A binder for this site on a bacterial CbrC family protein has a mixed chemical problem to solve. The surface is mostly loops plus a short stretch of helix, with aromatic rings lying among acidic side chains and exposed backbone. Covering the rings can mean displacing water from the polar groups, which then need new partners.

Target sequence: MATDLPIFKYHPNPLATGSIVQSPVACECCGEKTGYIYKASFYAIEEVNAICPWCIRSGKAAEMFKGSYSDDWPLQQAGLSEEIISEVTERTPGFESWQQEVWLTHCNDACAYLGDASKDDVGKLADGIGYIDDGQQWSSENYLELGKYYESKGSPALYKFQCLHCQKILFGIDAC

Starting binder, a 77-residue miniprotein: MDLSALIEDKETALFLLRLAEEARETDDEEEMQEIKDLILDIFDYFGIEPPGSIKKGSVYHFRATIKKVVDVLEEAQ

Predicted structure:
Amino acid sequence: MATDLPIFKYHPNPLATGSIVQSPVACECCGEKTGYIYKASFYAIEEVNAICPWCIRSGKAAEMFKGSYSDDWPLQQAGLSEEIISEVTERTPGFESWQQEVWLTHCNDACAYLGDASKDDVGKLADGIGYIDDGQQWSSENYLELGKYYESKGSPALYKFQCLHCQKILFGIDAC
Amino acid sequence: MDLSALIEDKETALFLLRLAEEARETDDEEEMQEIKDLILDIFDYFGIEPPGSIKKGSVYHFRATIKKVVDVLEEAQ
């Protein structure tokens, strides 16, 4: 516990993404002060503000509060199995979004969420490294223009994902 | 949130279930907003106080959360 957080297949570094933060607050699921609390969206009929990573990994918090960390609709529309959908939505930390959280998919699986795109990530789009997965065809000129004004955690937001099978880099786009 | 009075009103509960389904199936943000407003009015009528995450989020965040209300209502049937 002191040195190792739970491992999340679809969100491998939740401290780096900011979805999990150090906190002295007790987990509302297990009652323990584990040192870490989830700090992003939790969709439930009850107000829940403090869930530790271990209660996410085990699925106990999602079960106890009948909630989820991500929207299952885009994953269902991609035709993913219930096993994958429940792993992403009930046992994986989510991320904060401006208007819409969409967990990207590729190769018949959910992608791994890697955090907000860096300015370097965006700079590589014009070079053909990665793409914005929004159903539109972005030109190299559009990518270069985006790179001039893009700021991490700004608007538009770009959420970085990686396919676990082919290693393709994908970005979700979200505007305020 | 206490859904017991809504659960006992089967006609209204079924209407809410249809509204939630429509919210998932539409691409129209204005329609999603109208559905959100109507569902919040139903909650108010029954004295149900939804969490801030249901009231304050975008129409997409609301749609994701209302799915959890749907799950409770469907289990009660």

All structures here are computer models, and every effect on binding is predicted from them rather than measured. Each step is compared with the current lead, the best design up to that point.

## Step 1: Lys68→Val

The predicted consequence of Lys68→Val for complex formation is a large loss. The binder's lysine lies against target Tyr43, Ala44 and Gly67 and hydrogen-bonds to target Ser68. With valine, the model finds no reliable binding arrangement. A short, branched side chain probably lacks the reach, and it cannot make that hydrogen bond.

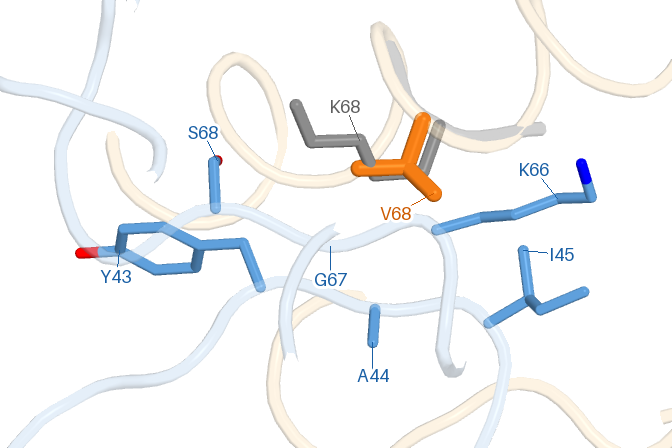
Lys68→Val near target Tyr43 and Ser68, with the old side chain gray, the new one orange and target residues blue. Each close-up shows one of several predicted models, with close polar atoms joined by dashes; the discussion ignores those that don't recur across predictions.

## Step 2: Arg63→His

Predicted affinity after Arg63→His is about unchanged. In this model the arginine only grazes target Asp71, Trp73 and Gln100, while histidine rests against Trp73. Contacts elsewhere are both gained and lost, and the lead keeps arginine.

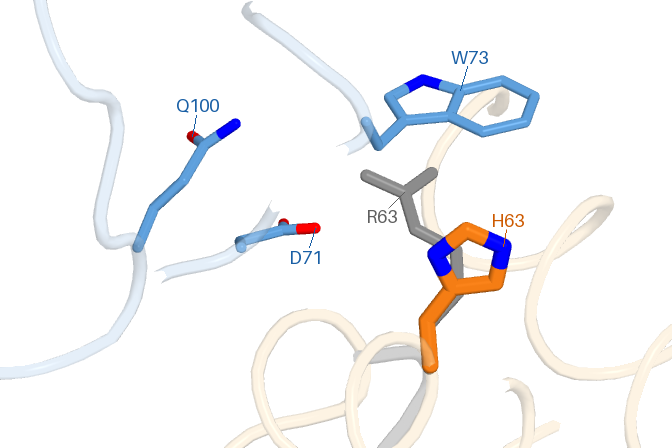
Arg63→His with target Asp71, Trp73 and Gln100.

## Step 3: Ala64→Gly

Here Ala64→Gly sharply lowers computed binding. The alanine methyl sits against target Tyr43 and Asp71, and without it the complex cannot be modelled with confidence. Glycine probably both leaves a gap and loosens the binder's fifth helix, which supplies much of the interface.

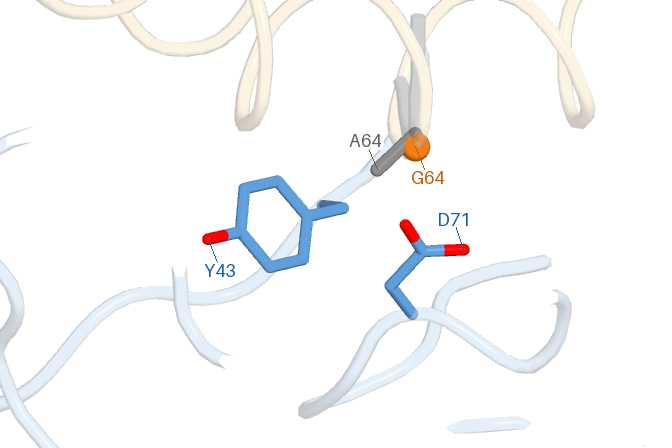
Ala64→Gly with target Tyr43 and Asp71.

## Step 4: Lys68→His

According to the prediction, Lys68→His makes the binder better at holding the target. Histidine keeps the hydrogen bond to target Ser68, adds bonds to the backbone of Tyr43 and Ser68, and nestles against target Lys66 and Gly67. A rigid ring that can both donate and accept hydrogen bonds seems to suit this exposed backbone. Binder Arg63 also settles against target Trp73. This becomes the current lead.

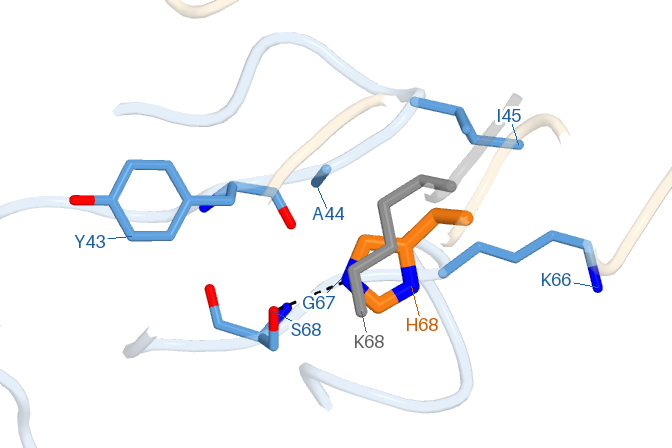
Lys68→His with target Tyr43, Lys66, Gly67 and Ser68.

## Step 5: Arg24→Met

If Arg24→Met is applied, binding is expected to drop steeply. From the binder's second helix, arginine forms a salt bridge with target Asp72, leans on Trp73 and hydrogen-bonds to Gln76. Methionine merely brushes Trp73, suggesting that a long side chain is not enough without the charged tip.

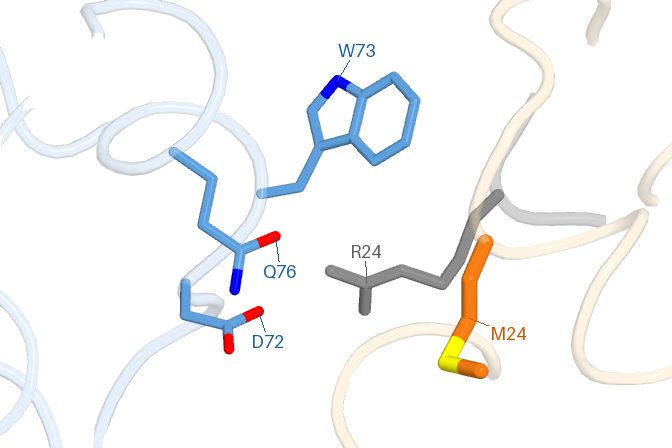
Arg24→Met with target Asp72, Trp73 and Gln76.

## Step 6: Thr65→Trp

For complex formation, Thr65→Trp brings a large predicted gain. Both residues touch target Tyr43 and Ala44, but tryptophan also hydrogen-bonds to the Ala44 backbone. Its broad ring probably covers more surface while satisfying a polar group, outweighing a few contacts lost elsewhere. Trp65 joins His68 in the lead.

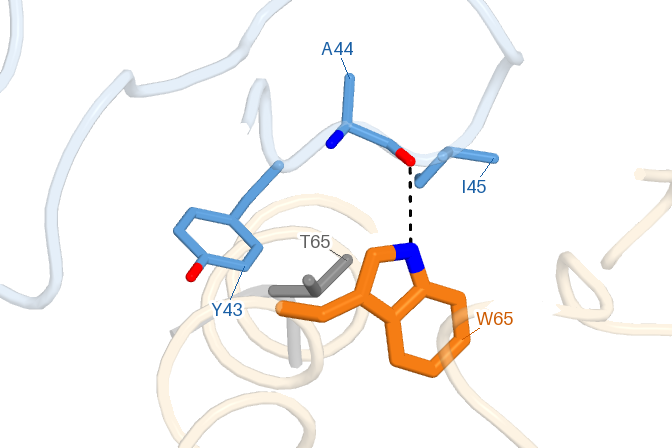
Thr65→Trp with target Tyr43, Ala44 and Ile45.

## Step 7: Lys67→Tyr

Modelled affinity after Lys67→Tyr is essentially the same. Lysine touches target Asp72 without a salt bridge, and tyrosine finds no lasting partner. That contact appears to be worth little, and the mutation is not kept.

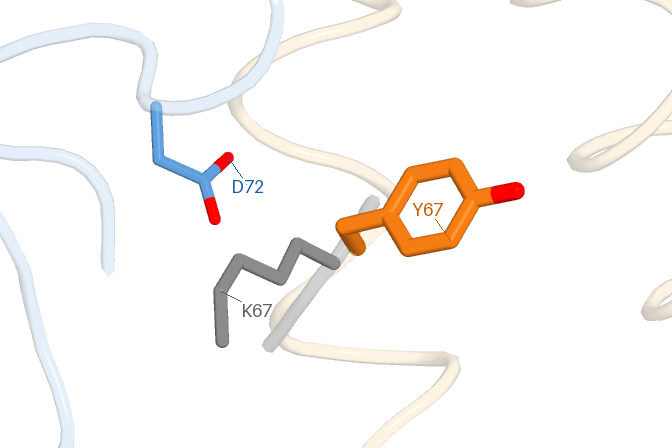
Lys67→Tyr with target Asp72.

## Step 8: Glu49→Asp and His61→Lys

Together, Glu49→Asp and His61→Lys raise predicted binding. Binder position 49 is in a loop and has no steady target contact either way. At 61, lysine gives up histidine's hydrogen bond to the target Gln99 backbone, but bonds to both side chain and backbone of Ser97, touches Tyr43 and forms a salt bridge with Glu101. That charge pairing is a plausible explanation, though neither mutation is tested alone. Both are carried forward.

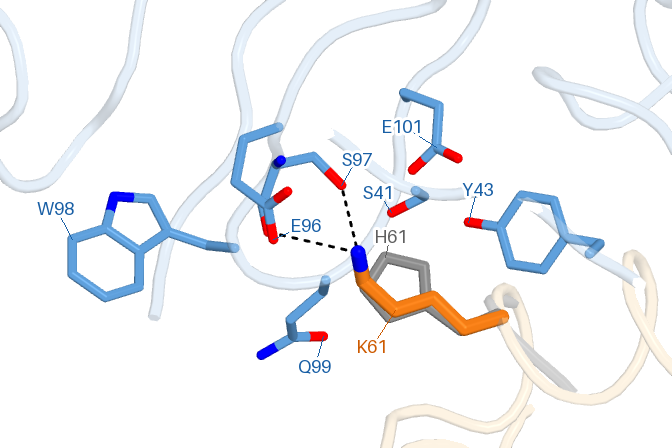
His61→Lys with target Tyr43, Ser97, Gln99 and Glu101.

## Step 9: Ala64→Tyr

The model has Ala64→Tyr making the binder much worse at holding the target. Tyrosine retains alanine's contacts and adds hydrogen bonds to target Ser68 and the Ser70 backbone. However, binder Arg63 loses Trp73 and the salt bridge it now makes with target Asp71, and binder Arg24 loses a backbone hydrogen bond to Trp73. The bulky ring probably displaces its neighbours; with the glycine result, this suggests an alanine-sized space.

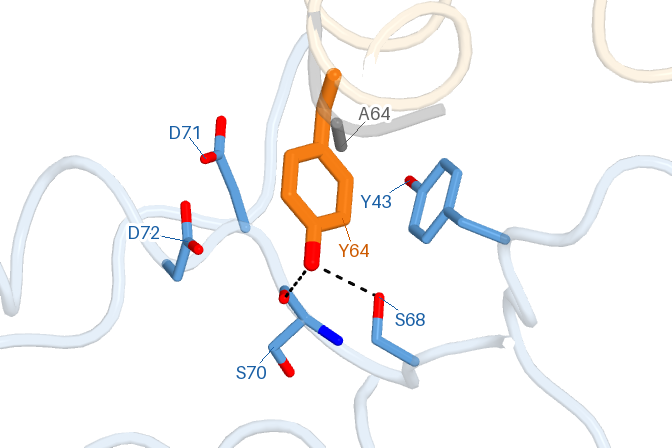
Ala64→Tyr with target Tyr43, Ser68, Ser70 and Asp71.

## Step 10: Ile54→Thr and Arg63→Lys

With Ile54→Thr and Arg63→Lys applied, predicted binding goes down. Isoleucine, in the binder's fourth helix, touches target Tyr43, while arginine engages Asp71 and Trp73. Neither replacement stays in contact with the target, so either could be responsible.

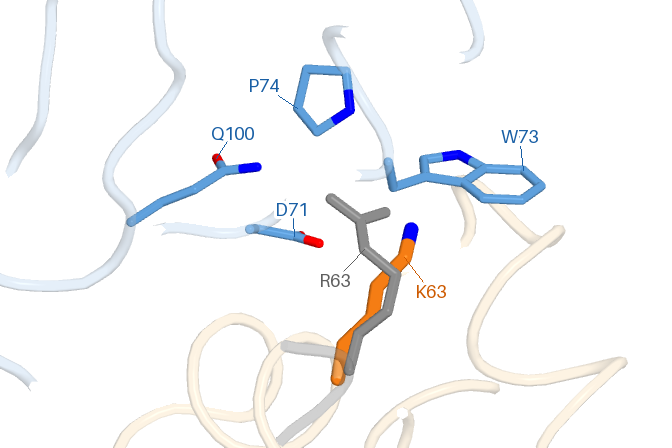
Arg63→Lys with target Asp71 and Trp73.

## Step 11: Ser58→Asn

The computed effect of Ser58→Asn on complex formation is a loss. Both residues at this binder loop position touch target Gln99 and hydrogen-bond to its backbone, so the direct contacts do not explain it. The larger side chain may nudge its neighbours: binder Lys61 loses Gln99 and the Ser97 backbone, and binder Ile54 leaves Tyr43.

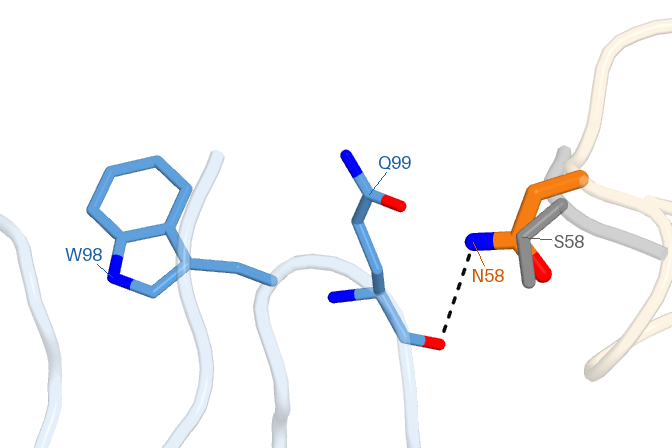
Ser58→Asn with target Trp98 and Gln99.

## Step 12: Arg63→Ile

Expected affinity after Arg63→Ile is reduced. Isoleucine cannot pair with target Asp71 and, although hydrophobic, does not hold on to Trp73 either. Binder Arg24 switches from target Asp72 to Asp71, apparently a poor trade.

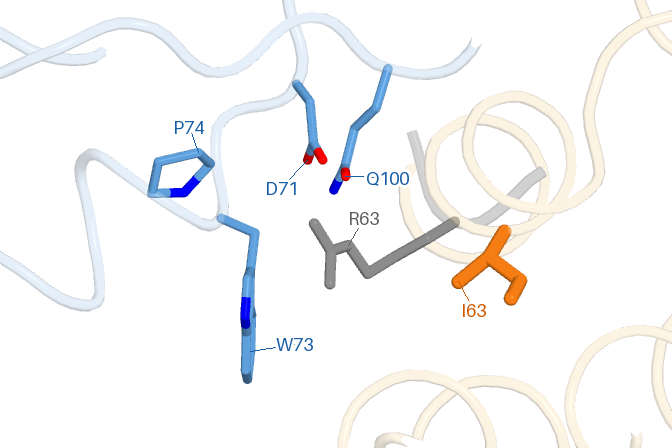
Arg63→Ile with target Asp71 and Trp73.

## Step 13: Glu75→Met

Here Glu75→Met keeps modelled binding steady. Near the end of the binder's fifth helix, neither residue makes a persistent target contact. The lead is unchanged.

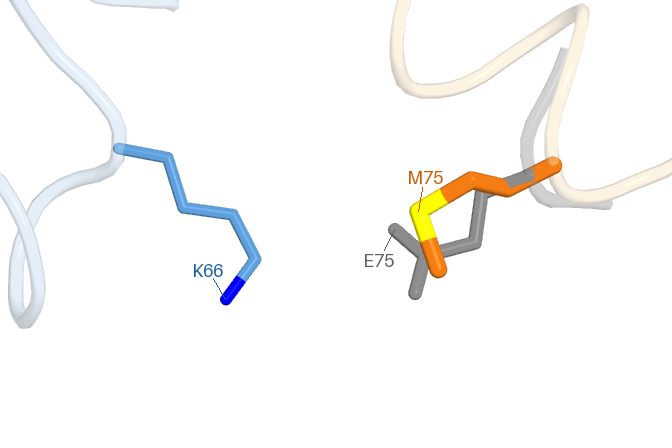
Glu75→Met with target Lys66.

## Step 14: Glu75→Ala

By the prediction, Glu75→Ala leaves the binder no better or worse at holding the target. Alanine also stays clear of the interface, so size and charge seem to matter little here. Glutamate remains.

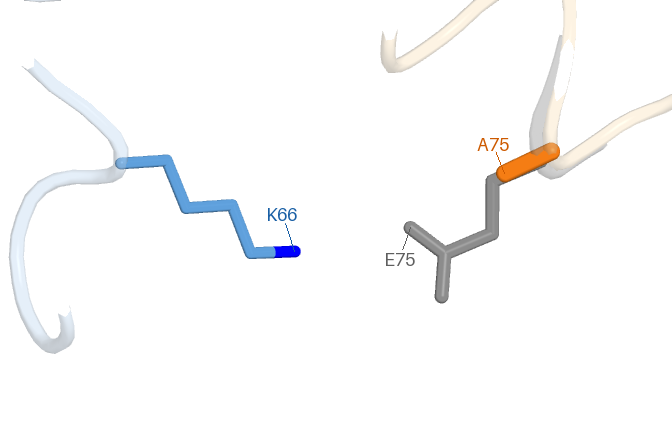
Glu75→Ala with target Lys66.

## Step 15: Arg24→Trp and Lys61→Ser

Apply Arg24→Trp and Lys61→Ser, and binding is predicted to fall a long way. Tryptophan still touches target Trp73 but forfeits its backbone hydrogen bond and the Asp72 salt bridge. Serine keeps only Tyr43, losing Ser97, Gln99 and Glu101. Two positive charges vanish from an acidic site at once, and their shares of the loss cannot be separated.

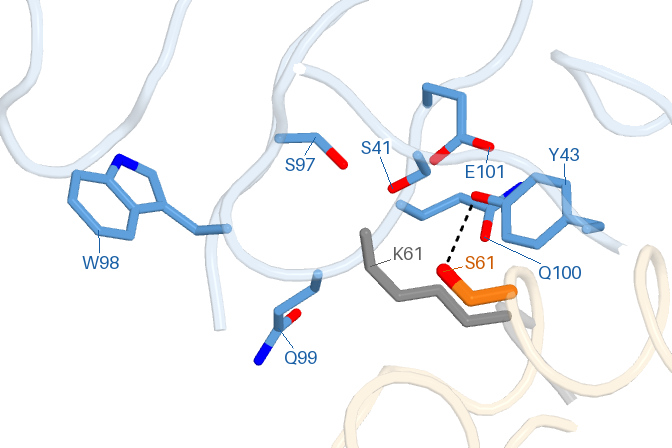
Lys61→Ser with target Tyr43, Ser97, Gln99 and Glu101.

## Step 16: Arg63→Ala

Arg63→Ala means a large predicted loss for complex formation. Alanine reaches neither target Asp71 nor Trp73, and binder Arg24 again abandons Asp72 for Asp71. The two arginines seem to work best with an aspartate each. Histidine was tolerated earlier, but it touched Trp73, and that lead had no Arg63 salt bridge to lose.

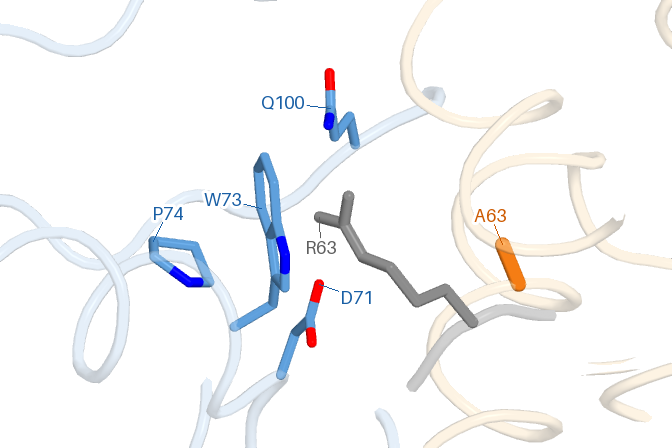
Arg63→Ala with target Asp71 and Trp73.

## Step 17: Arg63→Lys and Lys67→Tyr

Computed affinity after Arg63→Lys and Lys67→Tyr is reduced. Contacts with target Asp71, Trp73 and Asp72 disappear at these positions, and binder Lys61 loses its salt bridge to Glu101. Tyr67 was neutral in an earlier lead, so suspicion falls on Lys63, though it is never tested alone. Arginine's flat guanidinium group may bridge an acid and a ring better than lysine's amine.

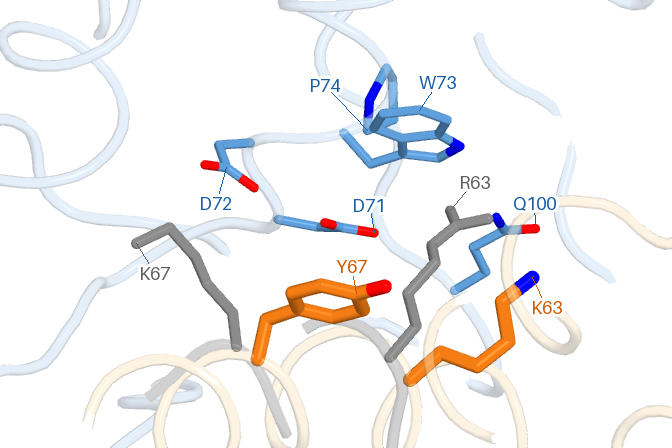
Arg63→Lys and Lys67→Tyr with target Asp71, Asp72 and Trp73.

## Step 18: His68→Gly

Here His68→Gly lowers predicted binding. The hydrogen bonds to target Ser68 and the backbone of Tyr43 and Lys66 disappear, leaving only glancing contact with Ile45 and Lys66. A new salt bridge from binder Glu75 to target Lys66 does not compensate. As with valine, the likely problem is lost reach and hydrogen bonding.

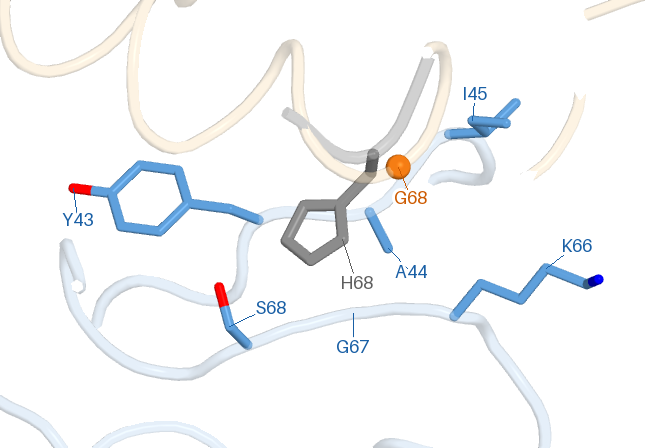
His68→Gly with target Tyr43, Ile45, Lys66 and Ser68.

## What this target wants

The best design is the lead from step 8, carrying Glu49→Asp, His61→Lys, Thr65→Trp and Lys68→His. It is predicted to bind far better than the start, with a confidently modelled interface.

Final sequence: MDLSALIEDKETALFLLRLAEEARETDDEEEMQEIKDLILDIFDYFGIDPPGSIKKGSVYKFRAWIKHVVDVLEEAQ

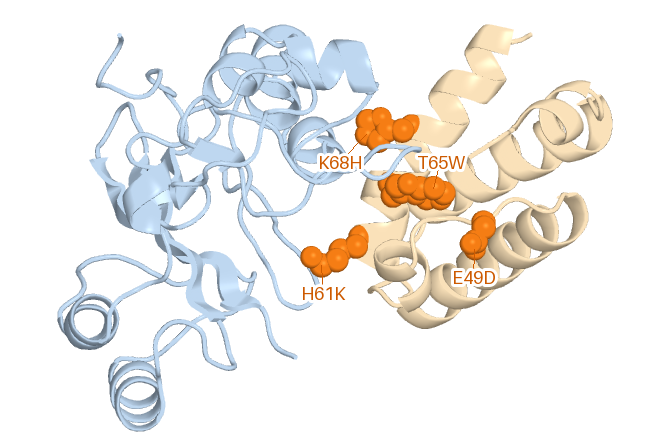
The final complex, with the target pale blue, the binder pale orange and side chains that differ from the start as orange spheres.

Around target Tyr43 and Ala44, the predictions favor rings that also hydrogen-bond to backbone: tryptophan at binder position 65 and histidine at 68. Beside them, 64 suits alanine, with both glycine and tyrosine faring badly.

For the acidic patches, they favor long, positively charged side chains: binder Arg24 and Arg63 against target Asp72, Asp71 and Trp73, and probably binder Lys61 against Glu101 and Ser97. Serine is preferred to asparagine at binder position 58, while 75, and apparently 67, are more forgiving.

The models argue against stripping those charges, shortening the side chain at 68, or adding bulk whose new contacts come at the expense of its neighbours' salt bridges.